Nanobody mutants against a Synechococcus DUF3303 domain-containing protein

Target, from an unclassified Synechococcus: MQLYNVTWQFPEIEGQKAAYAKLIEYMASGAEGDHIDGFELISRTHCPQTGSGVVICKAESSMVLFKHFAPWRAMFGVEFDMQPAFTDEEVCACHKDLFEMMSA

Starting nanobody, numbered sequentially: QLQLVESGGGLVQAGGSMRLSCAASGTNLIFAEGWHRQAPGKQRELVARILFALTDYDDSVKGRFTISRDNTKNTVYLQMNSLKVEDTAVYYCAANLLVDGDSDGDDYDYWGQGTQVTVSS

A model of the two together, with the target as the first chain:
Amino acid sequence: MQLYNVTWQFPEIEGQKAAYAKLIEYMASGAEGDHIDGFELISRTHCPQTGSGVVICKAESSMVLFKHFAPWRAMFGVEFDMQPAFTDEEVCACHKDLFEMMSA
Amino acid sequence: QLQLVESGGGLVQAGGSMRLSCAASGTNLIFAEGWHRQAPGKQRELVARILFALTDYDDSVKGRFTISRDNTKNTVYLQMNSLKVEDTAVYYCAANLLVDGDSDGDDYDYWGQGTQVTVSS
């Protein structure tokens, strides 16, 4: 599965009250959206003072990312930025391969 | 192209239970589905909605109503328990396709014809 760095931002900080009320319910009911097929949550952290946060996750496709994140955007207006990412091991391996190809 | 057909409505005594069904035909790319209701002389109001794995309920029905989806039948259900006379209304199924993205209550593009639910005292 592909690794992603996902950041979010509420367009207005006041908008997060309803979203965090929903998150409390979501977590209490087992966080079903965190367990959808093809999605792996690695870490989720929240920065309420700035209305933002970060998710580190893996997903099999853009459709899987959409199924996980889009409900929150649709309900609460949360803006998501999703970037493909590498681990240290992956980025080193990719660059070793690139440098070998450049010196061939 | 998307068609929604509600079923399961009727007459029930207060305190009783009823399950509504909304069968969708035409596509499996539905982003959001919801149940709305309209009592005589009142505005149509959102009762419950489901966006993939995220559900949302009107405060008046929390703990009594449950929305669920059976993806193999392309059908959304509304299980209504502990029914009250004030739940009497025409219940409408509504949906947005994936491409529409906007799922705030009144913005649904596709609607069923409605099913009557009558709760007698």
């Amino acid at each position: 599965m592909q690794l992603y760095n996902v950041t979010w931002q509420f367009p207005e900080i006041e908008g997060q009250k309803a979203a965090y009320a929903k998150l409390i319910e979501y977590m209490a009911s087992g966080a079903e959206g965190d367990h959808i097929d093809g999605f792996e949550l690695i870490s989720r952290t929240h920065c309420p003072q700035t209305g933002s946060g970060v998710v580190i996750c893996k997903a099999e496709s853009s459709m899987v990312l959409f199924k996980h994140f889009a409900p929150w955007r649709a309900m609460f207006g949360v803006e998501f930025d999703m970037q493909p990412a590498f681990t240290d091991e992956e980025v080193c391996a990719c660059h070793k391969d690139l440098f070998e190809m450049m010196s061939a | 192209q998307l068609q929604l057909v509600e079923s399961g409505g009727g007459l029930v005594q207060a305190g009783g239970s009823m399950r509504l069904s909304c069968a969708a035909s035409g596509t499996n790319l539905i982003f959001a589905e919801g149940w709305h209701r309209q009592a005589p002389g009142k505005q149509r109001e959102l009762v419950a909605r489901i966006l993939f794995a995220l559900t949302d309920y009107d405060d008046s029905v929390k703990g009594r109503f449950t929305i669920s989806r059976d993806n193999t039948k392309n059908t959304v259900y509304l299980q209504m328990n502990s029914l009250k006379v004030e739940d009497t209304a025409v219940y409408y199924c509504a949906a947005n396709l994936l491409v529409d993205g906007d799922s705030d209550g009144d913005d649904y593009d596709y609607w069923g014809q409605g099913t009557q639910v009558t709760v007698s005292s």

Every structure and effect on binding below was computed rather than measured, with outcomes reflecting how a structure prediction model rated the interface.

1. F31H lowered predicted affinity sharply against the starting baseline. In the binder's CDR1, F31 had rested on target F66, A70 and A74, whereas the mutant could not be placed reliably. This nonpolar patch probably suited phenylalanine better than the smaller, more polar histidine.

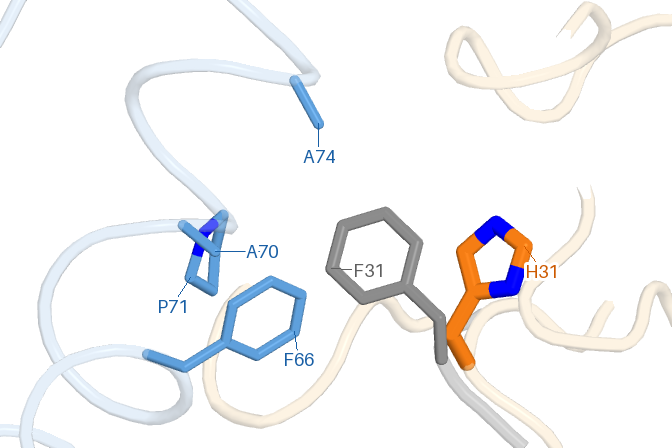
F31H beside target F66, A70, P71 and A74, with the old side chain gray, the new one orange and target residues blue. Here and below, any dashes link polar atoms that lie close in one sampled model; the text counts only contacts that most of the models share.

2. F52T/L54D/D56N/S103G was expected to be a much weaker binder and had no dependable pose. In CDR2, F52 had covered target F66, K67 and P71, L54 had nestled among target K22, Y26, P71, W72 and M75, and D56 had formed a salt bridge with K22. Binder S103 had only grazed the target. Lost hydrophobic packing and a lost charge pair were both plausible, inseparable causes.

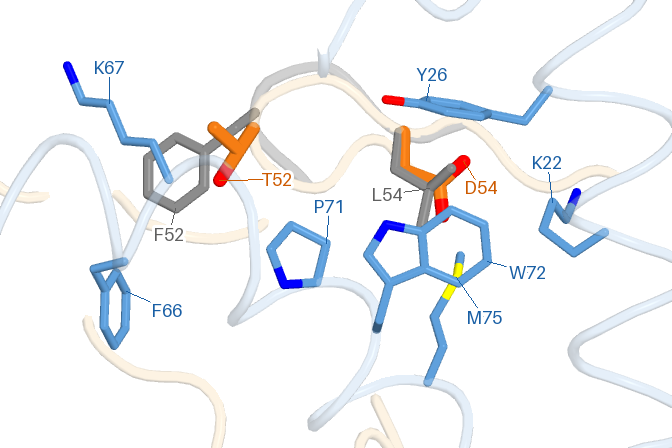
F52T and L54D laid onto the earlier pose, near target K22, Y26, F66, P71 and W72.

3. With F31Y/S103N, computed binding went down. The binding mode became uncertain. Tyrosine kept the ring but may have pushed a hydroxyl into the nonpolar patch at target F66, A70 and A74, although an effect of the peripheral S103N could not be excluded.

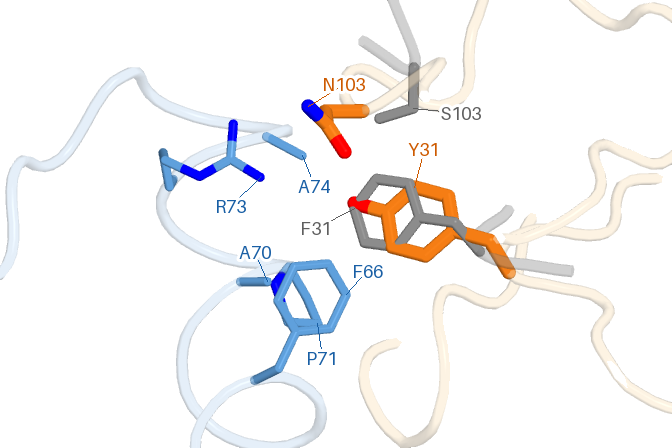
F31Y and S103N with target F66, A70, R73 and A74.

4. F31T/R49Y/L54F/G101Y underperformed by a wide margin in silico. No reliable complex emerged. Threonine removed the binder's ring from target F66, and phenylalanine may have crowded L54's site by target Y26 and W72. Binder R49 had also lain against target M75, and G101 had brushed target R73, so no single mutation could be blamed.

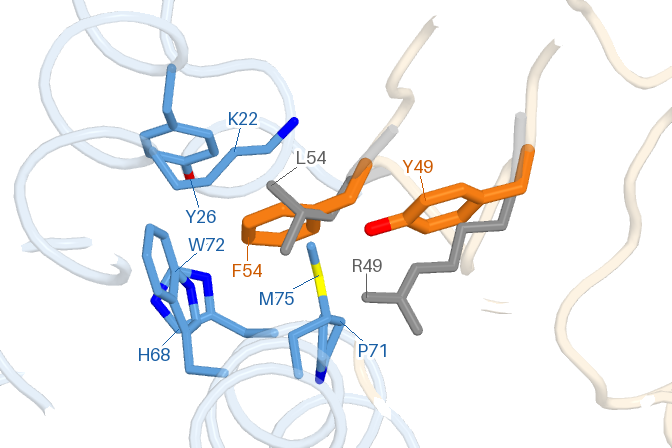
L54F and R49Y with target Y26, P71, W72 and M75.

5. L29E left predicted affinity essentially unchanged. In CDR1, L29 had lacked a consistent partner, while E29 formed a salt bridge with target K67. The cost of taking both charges partly out of water may have offset their attraction. The starting design remained the baseline.

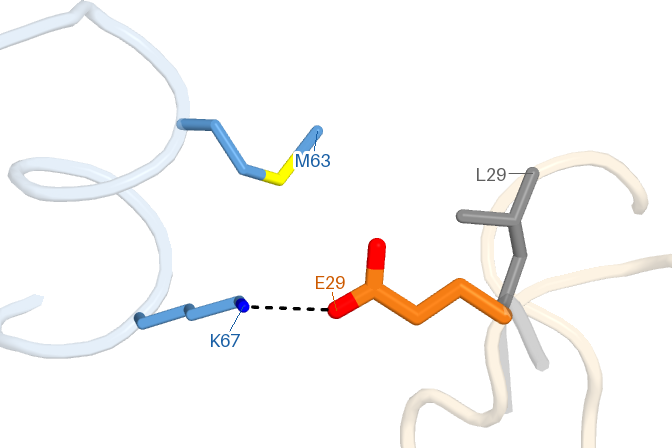
L29E with target M63 and K67.

6. G105P increased predicted affinity and became the baseline. The CDR3 glycine had made no stable contact, but proline lay against target A74 and M75. Its ring added nonpolar surface and may have stiffened the loop, apparently outweighing the loss of contacts from binder R49 to target M75 and binder L98 to target M63.

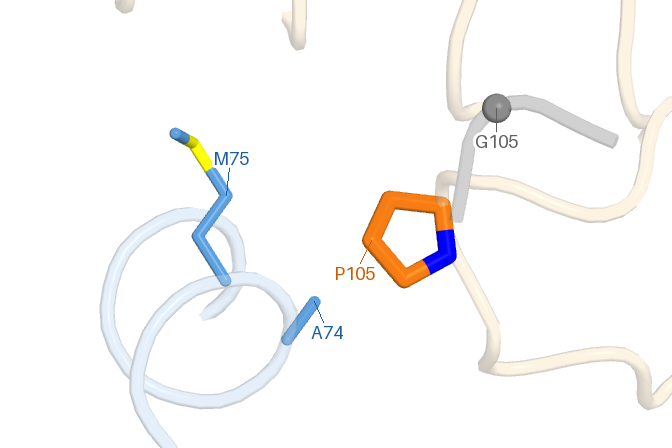
G105P beside target A74 and M75, with the old binder laid onto the new pose.

7. With L29E/F52Y/T55P/S103L, predicted affinity rose, and all four were carried forward. Binder position 29 traded a contact it now had with target M63 for the salt bridge to K67. Y52 kept the old ring's partners, and P55 kept a backbone hydrogen bond to target K22. Where serine had skimmed target R73 and A74, L103 reached target F66, which binder F31 no longer touched. The charge pair, the leucine packing or a stiffer CDR2 could each have helped.

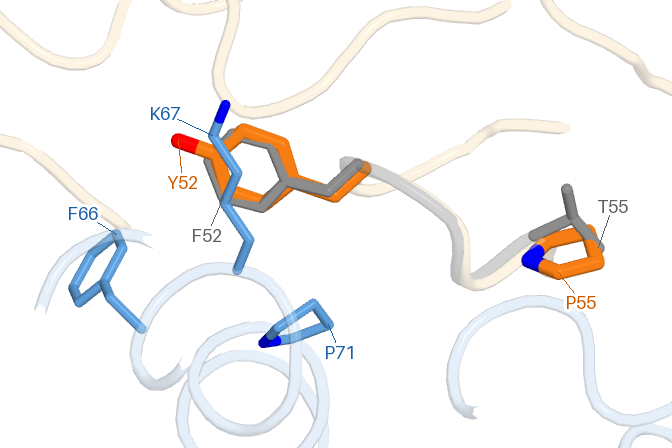
F52Y and T55P with target F66, K67 and P71.

8. D56Q sent computed binding steeply down. The aspartate had touched target K22 and M75 and paired with the lysine's charge. With neutral glutamine, no convincing pose was found, suggesting that this salt bridge anchored CDR2.

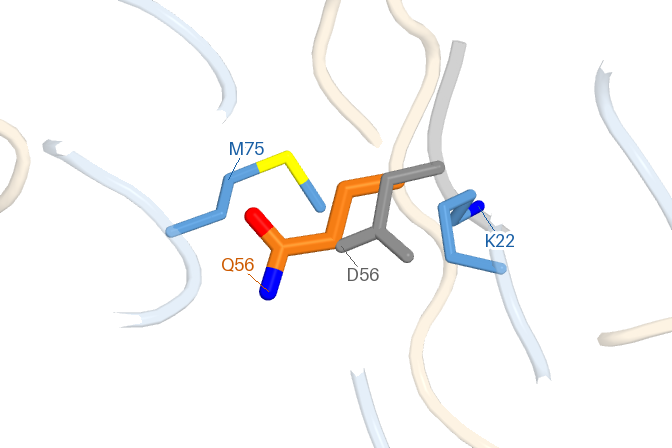
D56Q with target K22 and M75.

9. D56Y caused a large decrease in predicted affinity. Tyrosine still touched target M75 but lost K22 entirely. Binder F31 and L98 regained target F66 and M63, respectively, without making up the difference. As with glutamine, the missing negative charge was the likely cause.

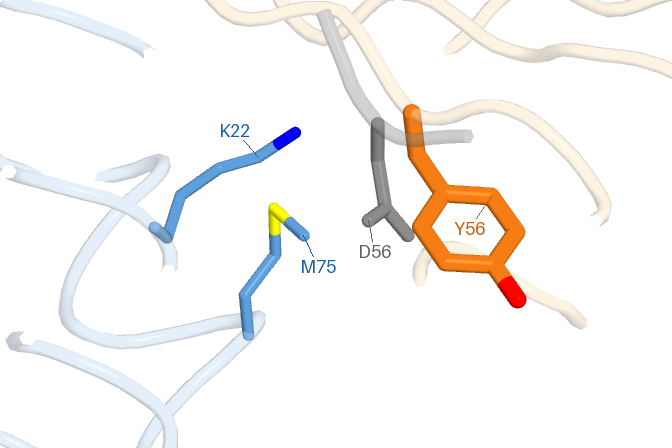
D56Y with target K22 and M75.

10. Y52V/L54D/D56A/L98V was expected to be a far weaker binder. The mutant could not be positioned with confidence. It shortened two binder side chains that had met target F66, put a charge into the largely hydrophobic site by target Y26 and W72, and removed the partner of target K22. Any of these might have been costly.

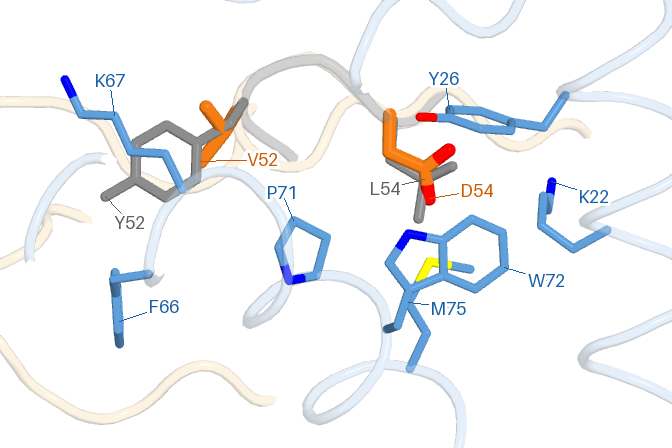
L54D and Y52V laid onto the earlier pose, near target K22, Y26, F66, P71 and W72.

11. Y52F/D102N performed about level with the baseline in silico and was not kept. Binder F52 met target F66, K67 and P71 as tyrosine had, suggesting that the hydroxyl mattered little. Binder position 102 had no lasting contact in either form, and L98 regained target M63.

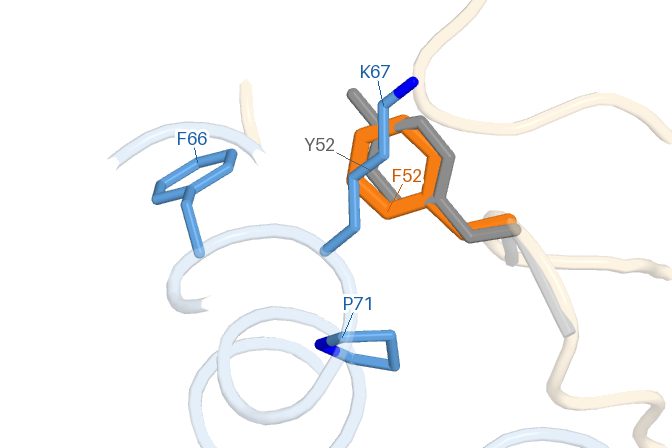
Y52F with target F66, K67 and P71.

12. E33M/D102N outperformed the baseline in silico and replaced it. Neither position steadily touched the target before or after, but binder F31 regained target F66 and binder L98 regained target M63. Direct contacts did not explain the gain; removing two negative charges may have altered how the loops settled. Mutant 11 hinted that D102N was insufficient, though E33M was never tried alone.

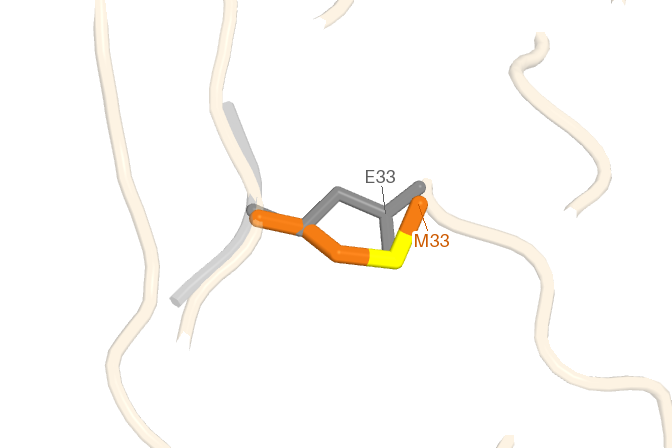
E33M, with no target residue close enough to be drawn.

13. With Y52E, predicted affinity fell sharply. Glutamate still touched target K67 and P71, but lost F66 and formed no salt bridge with the lysine. Binder F31 picked up target A70 and P71, while binder P105 lost target M75. Despite the nearby positive charge, this site appeared to favor a ring over an acid.

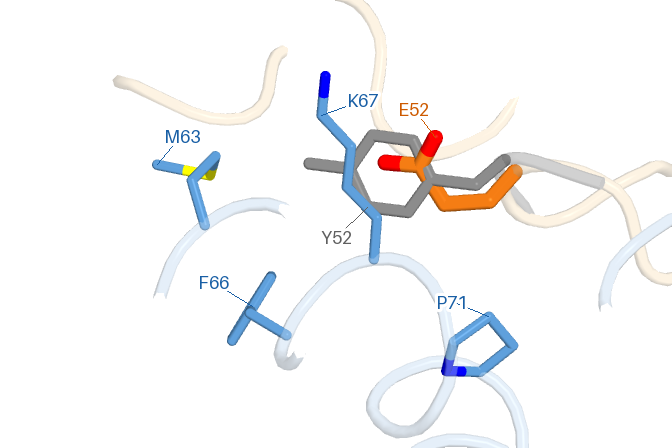
Y52E with target M63, F66, K67 and P71.

14. Y52L decreased predicted affinity. Leucine held target K67 and P71 but not F66, and binder F31, L98 and P105 lost target F66, M63 and M75, respectively. The penalty was milder than with glutamate, suggesting that hydrophobicity helped but could not replace an aromatic ring's reach and flat face.

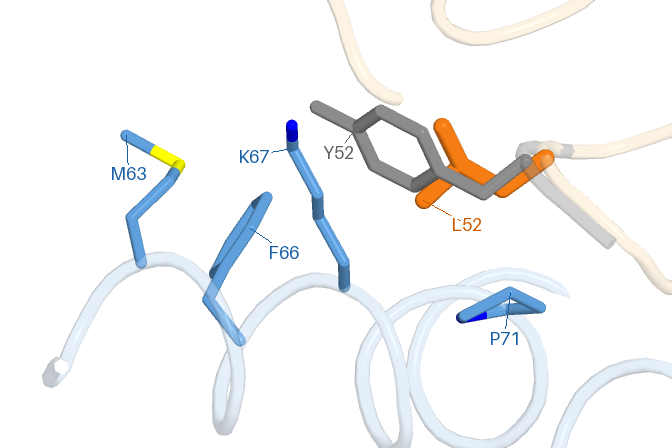
Y52L with target M63, F66, K67 and P71.

15. A53V/L103M underperformed in silico. Valine kept alanine's contact with target E32 and added I36, while methionine touched target F66 as leucine had. These contacts did not account for the decline; crowding by valine or the flexibility of methionine were possibilities.

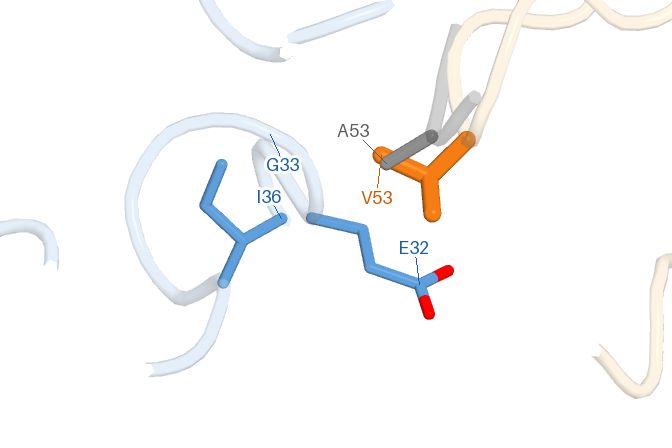
A53V with target E32, G33 and I36.

16. For E29L/Y52F, computed binding went down. Leucine lay against target M63 and K67 in place of the salt bridge. F52 kept tyrosine's partners, but binder F31 lost target F66 and binder P105 lost target M75. Mutant 11 had tolerated Y52F, which pointed toward E29L, yet L29E had been neutral in mutant 5. Any benefit of the bridge probably depended on the surrounding mutations.

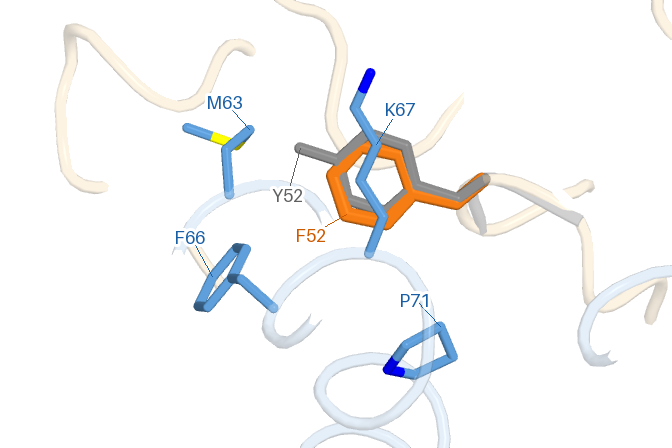
Y52F with target M63, F66, K67 and P71.

The best design was mutant 12, carrying L29E/E33M/F52Y/T55P/D102N/S103L/G105P. It was expected to be a much stronger binder than the start, although its modelled interface was only moderately confident.

Final sequence: QLQLVESGGGLVQAGGSMRLSCAASGTNEIFAMGWHRQAPGKQRELVARILYALPDYDDSVKGRFTISRDNTKNTVYLQMNSLKVEDTAVYYCAANLLVDGNLDPDDYDYWGQGTQVTVSS

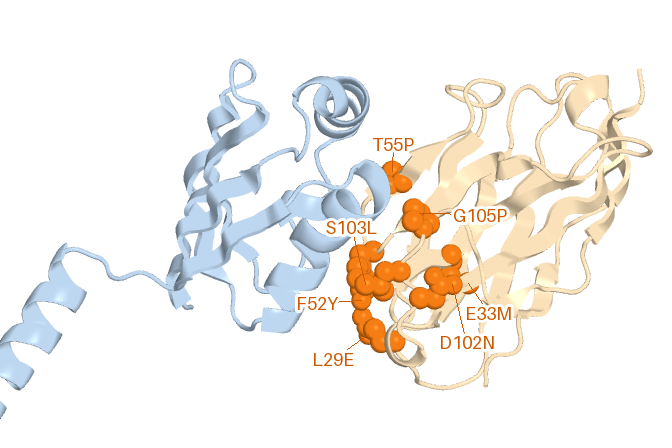
The final complex, with the target pale blue, the binder pale orange and side chains that differ from the start as orange spheres.

Overall, the predictions favored a binder centred on CDR2: an aromatic ring at 52 against target F66, K67 and P71, and aspartate at 56 opposite target K22. Leucine at 54, beside target Y26 and W72, also seemed preferred, though it was only changed in combination. Around this core they favored phenylalanine at 31 near target F66 and A74, and proline at 105 against target A74 and M75. Binder E29, M33, P55, N102 and L103 were supported only as parts of groups. The changes to avoid were removing the charge at 56, losing the ring at 52, and placing polar side chains at 31 or, probably, 54.